# Designing a minibinder for an Smr domain-containing protein

The binder covers a mixed surface on an Smr domain-containing protein from Candidatus Magasanikbacteria. One target helix presents a methionine and a phenylalanine among charged side chains, while nearby loops add proline, leucine and isoleucine. The 63-residue minibinder lays two helices across this patch.

Target sequence: MNTQDARYLSASLRGDSMPTVDLHTASSPGDADMQLEKALFFFVSHHEQACRVVHGIGEGVLTKMVHRVLTKNPLVEDFQLSADGGSTIVLLGSIR

Starting binder: NEEKKERLKKRLRNLEYLYGEAQEYFKESKAAGGSEKDLKLLERILKYFEEQIKIIKEALEKV

Computed backbone of the complex, before any changes:
């Protein structure tokens, strides 16, 4: 098992205690990218090592926006779509 | 155009808040003897927010 696989496994074992931002219920689609940016910084500043971003199943506009932000944001080390496709698991950088 | 302008202003306020929080976090980490690796990552996020703020301000001037 490589290092990234171990990090994803460790994150999955946290289950309900994994930090989560749910963008599917955002008050407007135009606000979802800022909600994501706020959550990423908040989680890293609270020393979280991984988080879940809920965006819904499919390759819709929301999913594409999420992956675009995750690609650009320096606090994101890697990300992987969940098995059901409704969320993305994110490995966060450490600021200790 | 009025709706677009208001959305850009909201986005700018959110980015400026995040930038301020990141600046404060950087100052506290540096004062506490944060590692060079940690401080470099924080500098990258500060630059990331600065660029987004610049883009939004330029867009607002054109609306």
């Amino acid at each position: 098992m490589n290092t990234q696989d171990a990090r994803y496994l460790s994150a999955s074992l946290r289950g309900d205690s994994m930090p989560t931002v749910d963008l599917h219920t955002a008050s407007s689609p135009g606000d979802a990218d800022m909600q994501l940016e706020k959550a990423l910084f908040f989680f890293v500043s609270h020393h979280e090592q991984a988080c879940r971003v809920v965006h819904g199943i499919g390759e819709g506009v929301l999913t594409k926006m999420v992956h675009r932000v995750l690609t650009k944001n320096p606090l994101v080390e890697d990300f992987q779509l969940s098995a059901d496709g409704g969320s993305t698991i994110v490995l966060l950088g450490s600021i200790r | 155009n009025e709706e677009k302008k208001e959305r850009l202003k909201k986005r700018l306020r959110n980015l400026e808040y995040l930038y301020g929080e990141a600046q404060e976090y950087f100052k506290e980490s540096k004062a506490a003897g944060g590692s060079e690796k940690d401080l470099k990552l924080l500098e990258r996020i500060l630059k990331y927010f600065e660029e987004q703020i610049k883009i939004i301000k330029e867009a607002l001037e054109k609306v």

Every structure here, and every verdict on whether binding rises, falls or holds, comes from computation rather than measurement. Each mutant is compared with the baseline, the best design up to that point.

## 1. A22V

What happens when binder A22, in helix 1, becomes valine?

Computed binding goes down sharply with A22V, so the baseline stays. Alanine rests against target F41, whereas the mutant cannot be placed reliably on the target. Valine's branched side chain may be too bulky here.

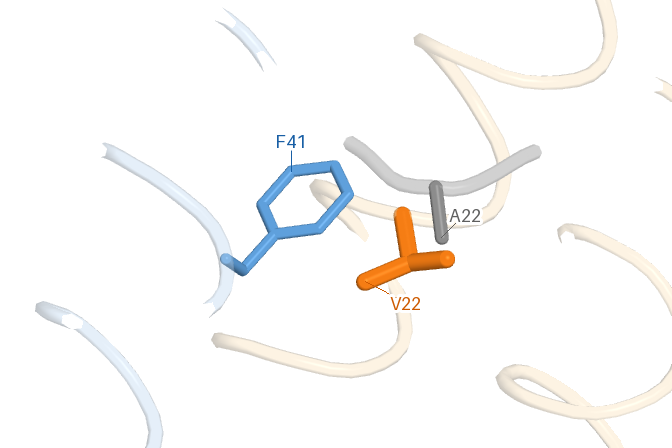
A22V beside target F41, with the old side chain gray, the new one orange and target residues blue. The close-ups each come from a single predicted structure, whose polar contacts are dashed; the description keeps to bonds found in a majority of the models.

## 2. L18M

How does methionine compare with leucine at binder position 18, in helix 1?

L18M is strongly disfavored by the calculation and is dropped. Leucine lies against target E37 and K38; methionine yields no dependable pose. Both are hydrophobic, so leucine's shape or lower flexibility may matter.

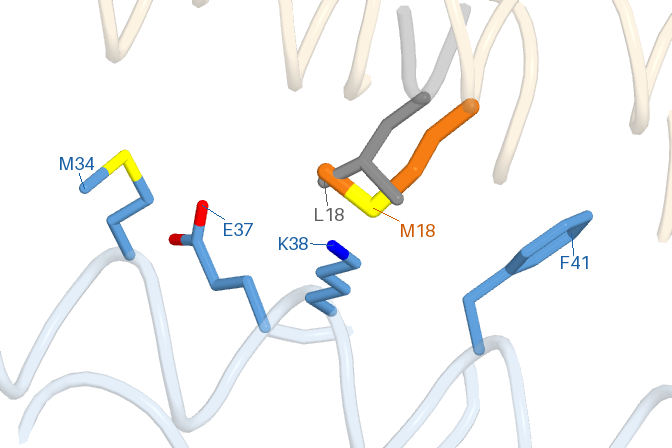
L18M with target M34, E37, K38 and F41.

## 3. Y48F

What follows from removing the hydroxyl of binder Y48, in helix 2?

Y48F underperforms badly in silico and is discarded. Tyrosine hydrogen-bonds to target E37 and contacts target K72, N73 and P74. Phenylalanine cannot make that bond, a plausible cause, although the mutant's placement is too uncertain to inspect.

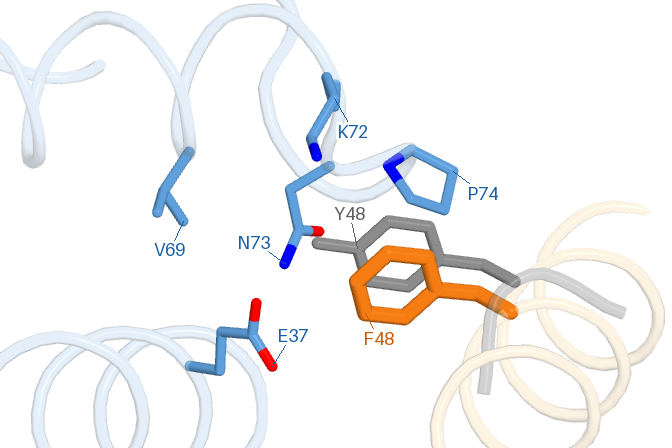
Y48F with target E37, V69, K72, N73 and P74.

## 4. A22G

What if binder A22 shrinks to glycine?

With A22G the modelled interaction gets much weaker, so alanine stays. No trustworthy pose emerges. Glycine removes the methyl group that meets target F41 and tends to destabilize helices, and either effect could contribute.

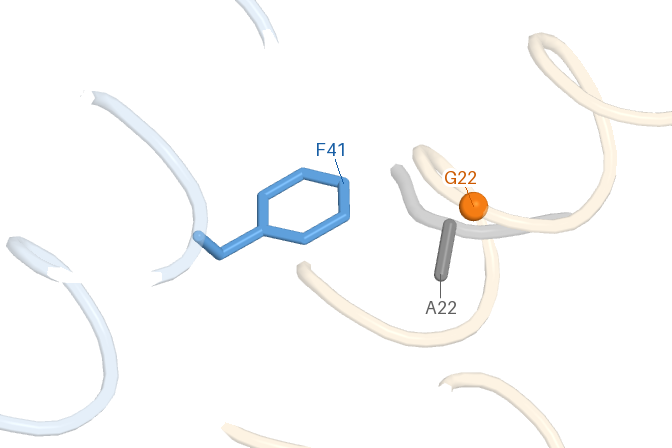
A22G beside target F41.

## 5. N14F

How does phenylalanine fare in place of binder N14, in helix 1?

N14F is far superior by the score and becomes the baseline. Asparagine touches target M34 and K38 and hydrogen-bonds to the lysine. Phenylalanine keeps both neighbors without that bond, and binder Y17 now reaches target F42. A nonpolar side chain probably suits the methionine and the lysine's hydrocarbon stem better.

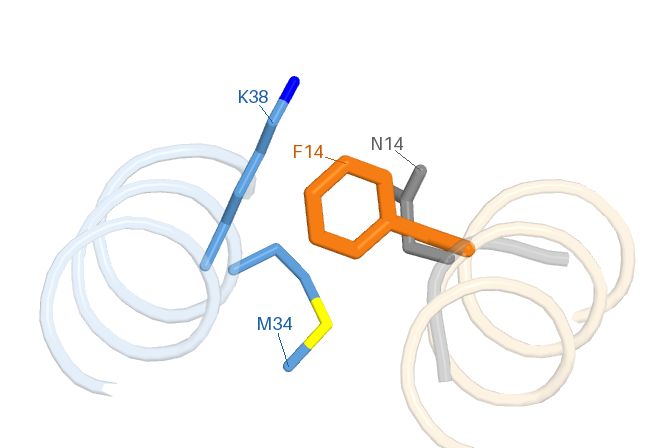
N14F with target M34 and K38.

## 6. A22V

With F14 in the binder, what does valine do at position 22?

A22V is far inferior by the score and is not kept. Valine still meets target F41, and binder F49 gains target E37, but binder Y17 and E21 lose target F42 and F41, respectively. The extra bulk may shift helix 1.

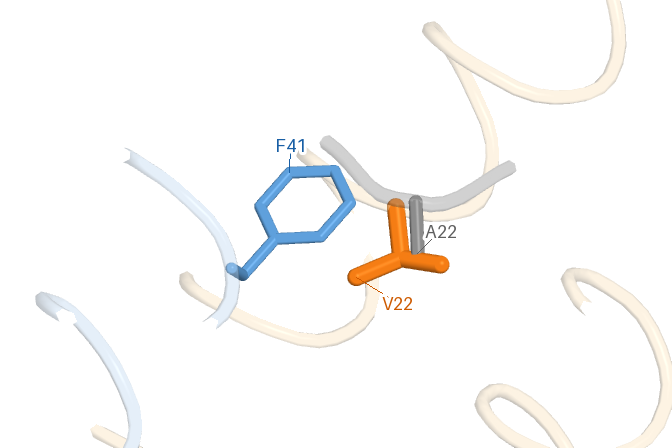
A22V next to target F41.

## 7. I45H

What comes of exchanging binder I45, in helix 2, for histidine?

Computed binding goes up greatly, and I45H joins N14F in the baseline. Isoleucine contacts target P74 and L75; histidine contacts target F41 and L75. Binder L41 gains target G93 and binder F49 gains target E37, while binder Y17 and E21 lose their packing. A more polar side chain may suit this spot between the target's helix and loop.

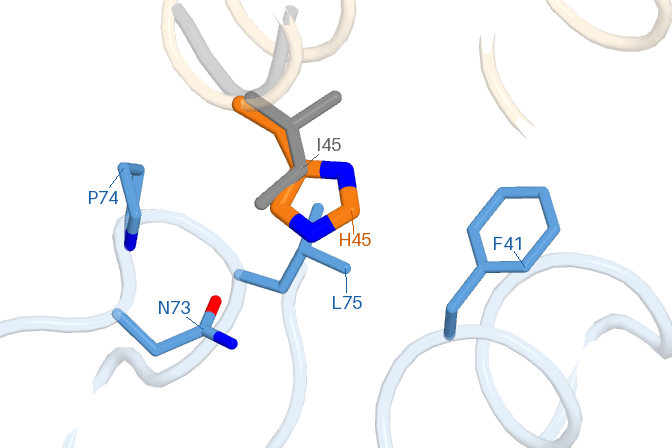
I45H with target F41, N73, P74 and L75.

## 8. D38S

Does it matter if binder D38, in helix 2, becomes serine?

D38S leaves computed binding about level, and the baseline stands. Both residues touch target I95 and hydrogen-bond to the backbone of target R96, so the charge seems dispensable. New backbone bonds, from serine to target I95 and from binder Y25 to target S45, bring no net gain.

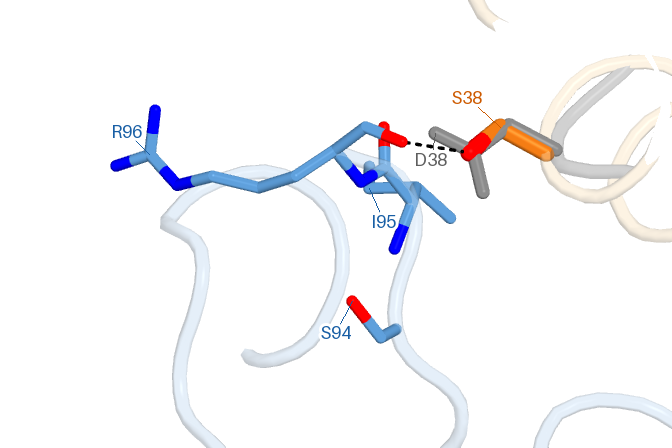
D38S with target S94, I95 and R96.

## 9. L46A

What is the effect of trimming binder L46, in helix 2, to alanine?

The calculation is indifferent to L46A, which is not adopted. Neither residue touches the target consistently, which may explain the tolerance. Elsewhere, binder E21 regains target F41, while binder R11, L18 and L41 lose some packing.

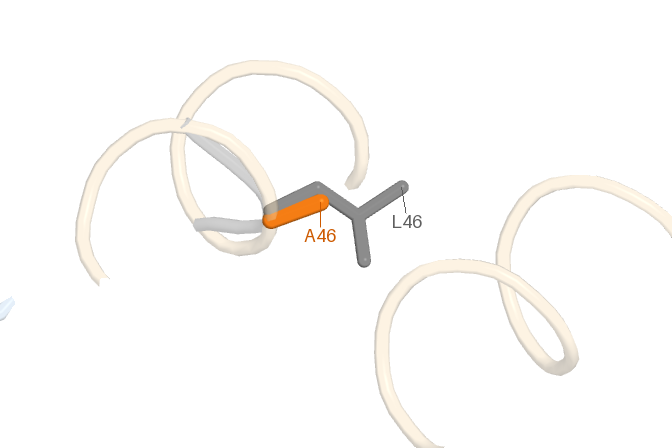
L46A, with no target residue near enough to draw.

## 10. A22V

How does valine at binder position 22 fare alongside both F14 and H45?

A22V underperforms in silico, and alanine remains. Valine preserves the contact with target F41, and binder Y25 gains a bond to the backbone of target S45. These contacts do not explain the decline; crowding or valine's poorer fit to helices might.

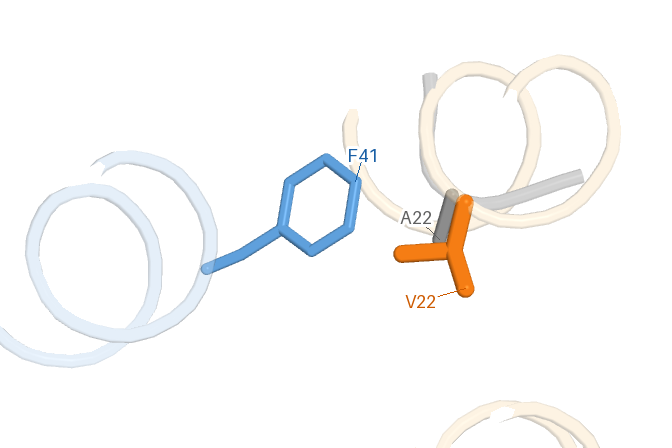
A22V and target F41.

## 11. Y25F

What happens when binder Y25, in helix 1, loses its hydroxyl?

The modelled interaction holds steady with Y25F, and the baseline is unchanged. Either ring sits against target F41, S45 and I95, and binder E21 picks up target F41 in the mutant. The ring appears to do the work here.

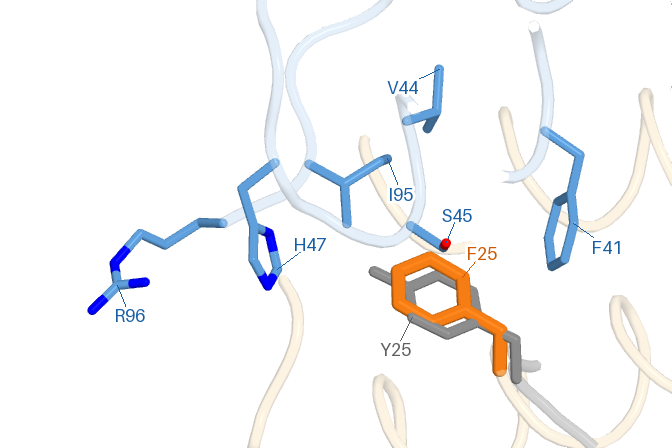
Y25F with target F41, V44, S45, H47, I95 and R96.

## 12. E21D

What does shortening binder E21, in helix 1, to aspartate do?

E21D roughly ties by the score and is not carried forward. Both acids only graze target F41, so length probably matters little. Binder R11 and L41 lose some packing, while binder Y25 bonds to the backbone of target S45.

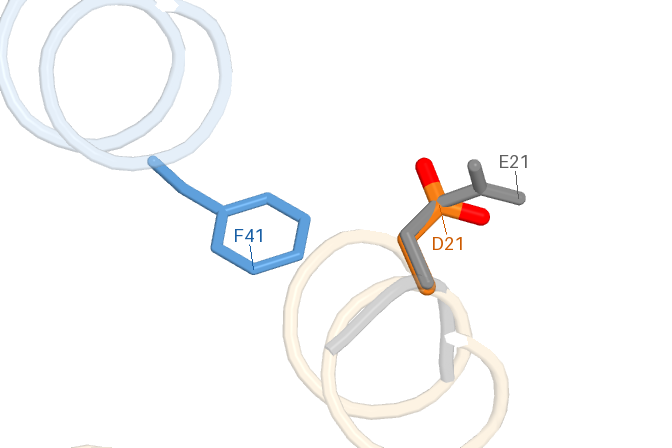
E21D near target F41.

## 13. Y48Q

How does glutamine compare with binder Y48?

The calculation strongly disfavors Y48Q, so tyrosine stays. The mutant has no reliable pose to compare with tyrosine's contacts at target E37 and K72 through P74. Since neither a plain ring nor a polar amide substitutes, the site probably needs ring and hydroxyl together.

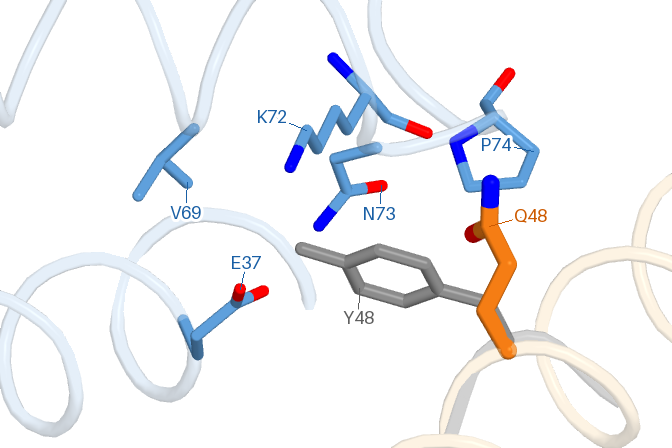
Y48Q laid onto the earlier design's pose, with target E37, V69, K72, N73 and P74.

## 14. L18Y

What if binder L18 becomes tyrosine?

The modelled interaction gets weaker with L18Y, and leucine is retained. Tyrosine touches and hydrogen-bonds to target K38 but gives up target E37. Binder R11, L41 and F49 lose packing against target M34, P74 and E37, respectively, though binder Y25 gains a backbone bond to target S45. As with methionine, the shape may fit less well than leucine's.

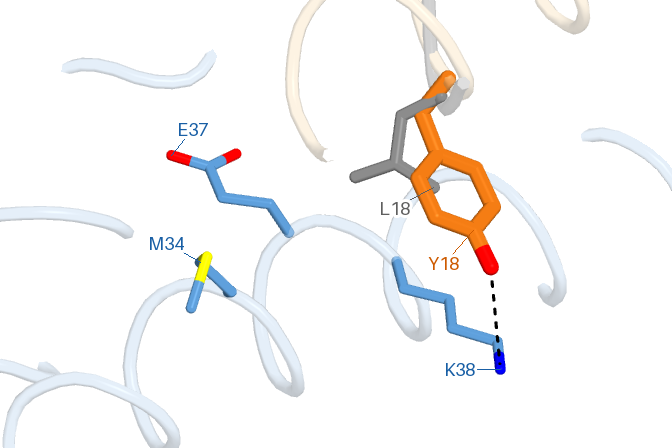
L18Y with target M34, E37 and K38.

## 15. F14I

How does isoleucine perform in place of binder F14?

F14I performs on a par with the baseline in silico, so phenylalanine stays. Isoleucine keeps target M34 but loses target K38. This suggests that hydrophobic contact with the methionine matters more than an aromatic ring.

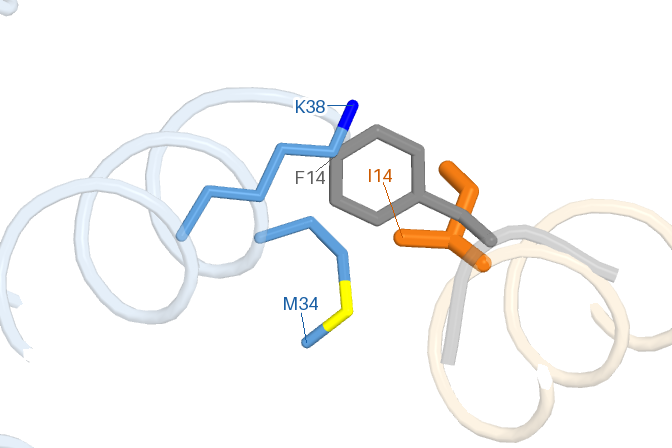
F14I with target M34 and K38.

## 16. H45Q

What follows when binder H45 becomes glutamine?

Computed binding hardly moves with H45Q, and histidine is kept. Glutamine retains target L75 but not F41; binder F49 loses target E37, and binder E21 gains target F42. The lost contacts thus seem inessential, and the polarity shared by histidine and glutamine may better explain the advantage over isoleucine.

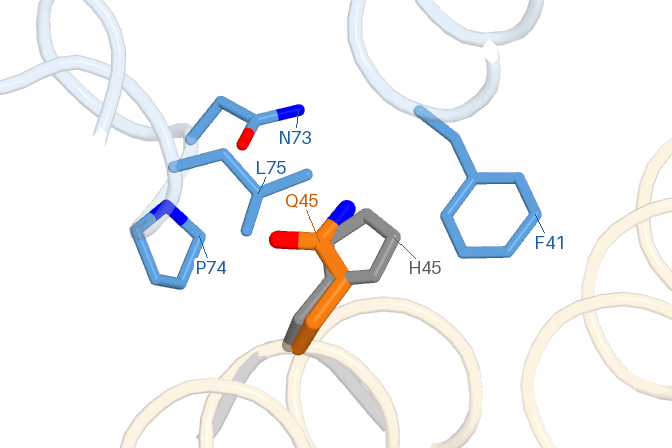
H45Q with target F41, N73, P74 and L75.

## 17. K10H

What does histidine do in place of binder K10, in helix 1?

K10H is about neutral by the score and is not adopted. Lysine forms a salt bridge with target D31 in the starting design but has no persistent contact in this baseline. Histidine merely brushes that aspartate, so little seems to be at stake.

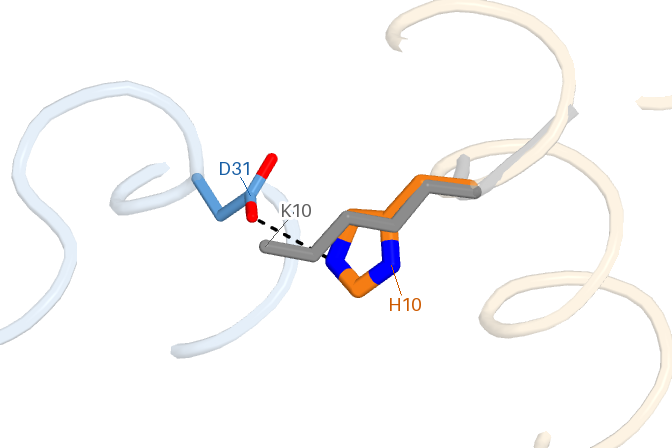
K10H near target D31.

## What this target wants

The best design carries N14F and I45H, and its predicted binding is far stronger than the starting binder's, with a confidently modelled interface.

Final binder: NEEKKERLKKRLRFLEYLYGEAQEYFKESKAAGGSEKDLKLLERHLKYFEEQIKIIKEALEKV

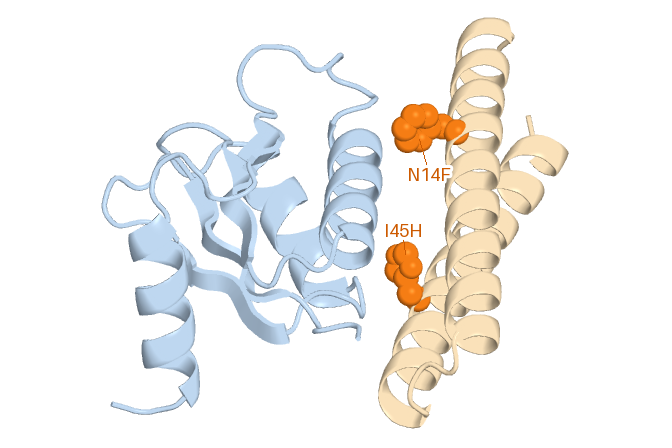
The final complex, with the target pale blue, the binder pale orange and the N14F and I45H side chains as orange spheres.

On binder helix 1, the predictions favor a hydrophobic residue at position 14, phenylalanine or isoleucine, against target M34. They also favor leucine at 18 against target E37 and K38, and alanine at 22 against target F41. Either tyrosine or phenylalanine serves at 25, spanning target F41, S45 and I95.

On binder helix 2, they favor histidine or glutamine at 45 beside target L75, and tyrosine at 48, bonded to target E37 and lying along target K72 through P74. Aspartate or serine at 38 can engage the backbone of target R96. Binder positions 10, 21 and 46 tolerate the one edit tried at each.

The predictions argue against valine or glycine at binder position 22, methionine or tyrosine at 18, phenylalanine or glutamine at 48, and a return to N14 or I45. They also caution against counting on an added hydrogen bond, which need not strengthen the modelled interaction.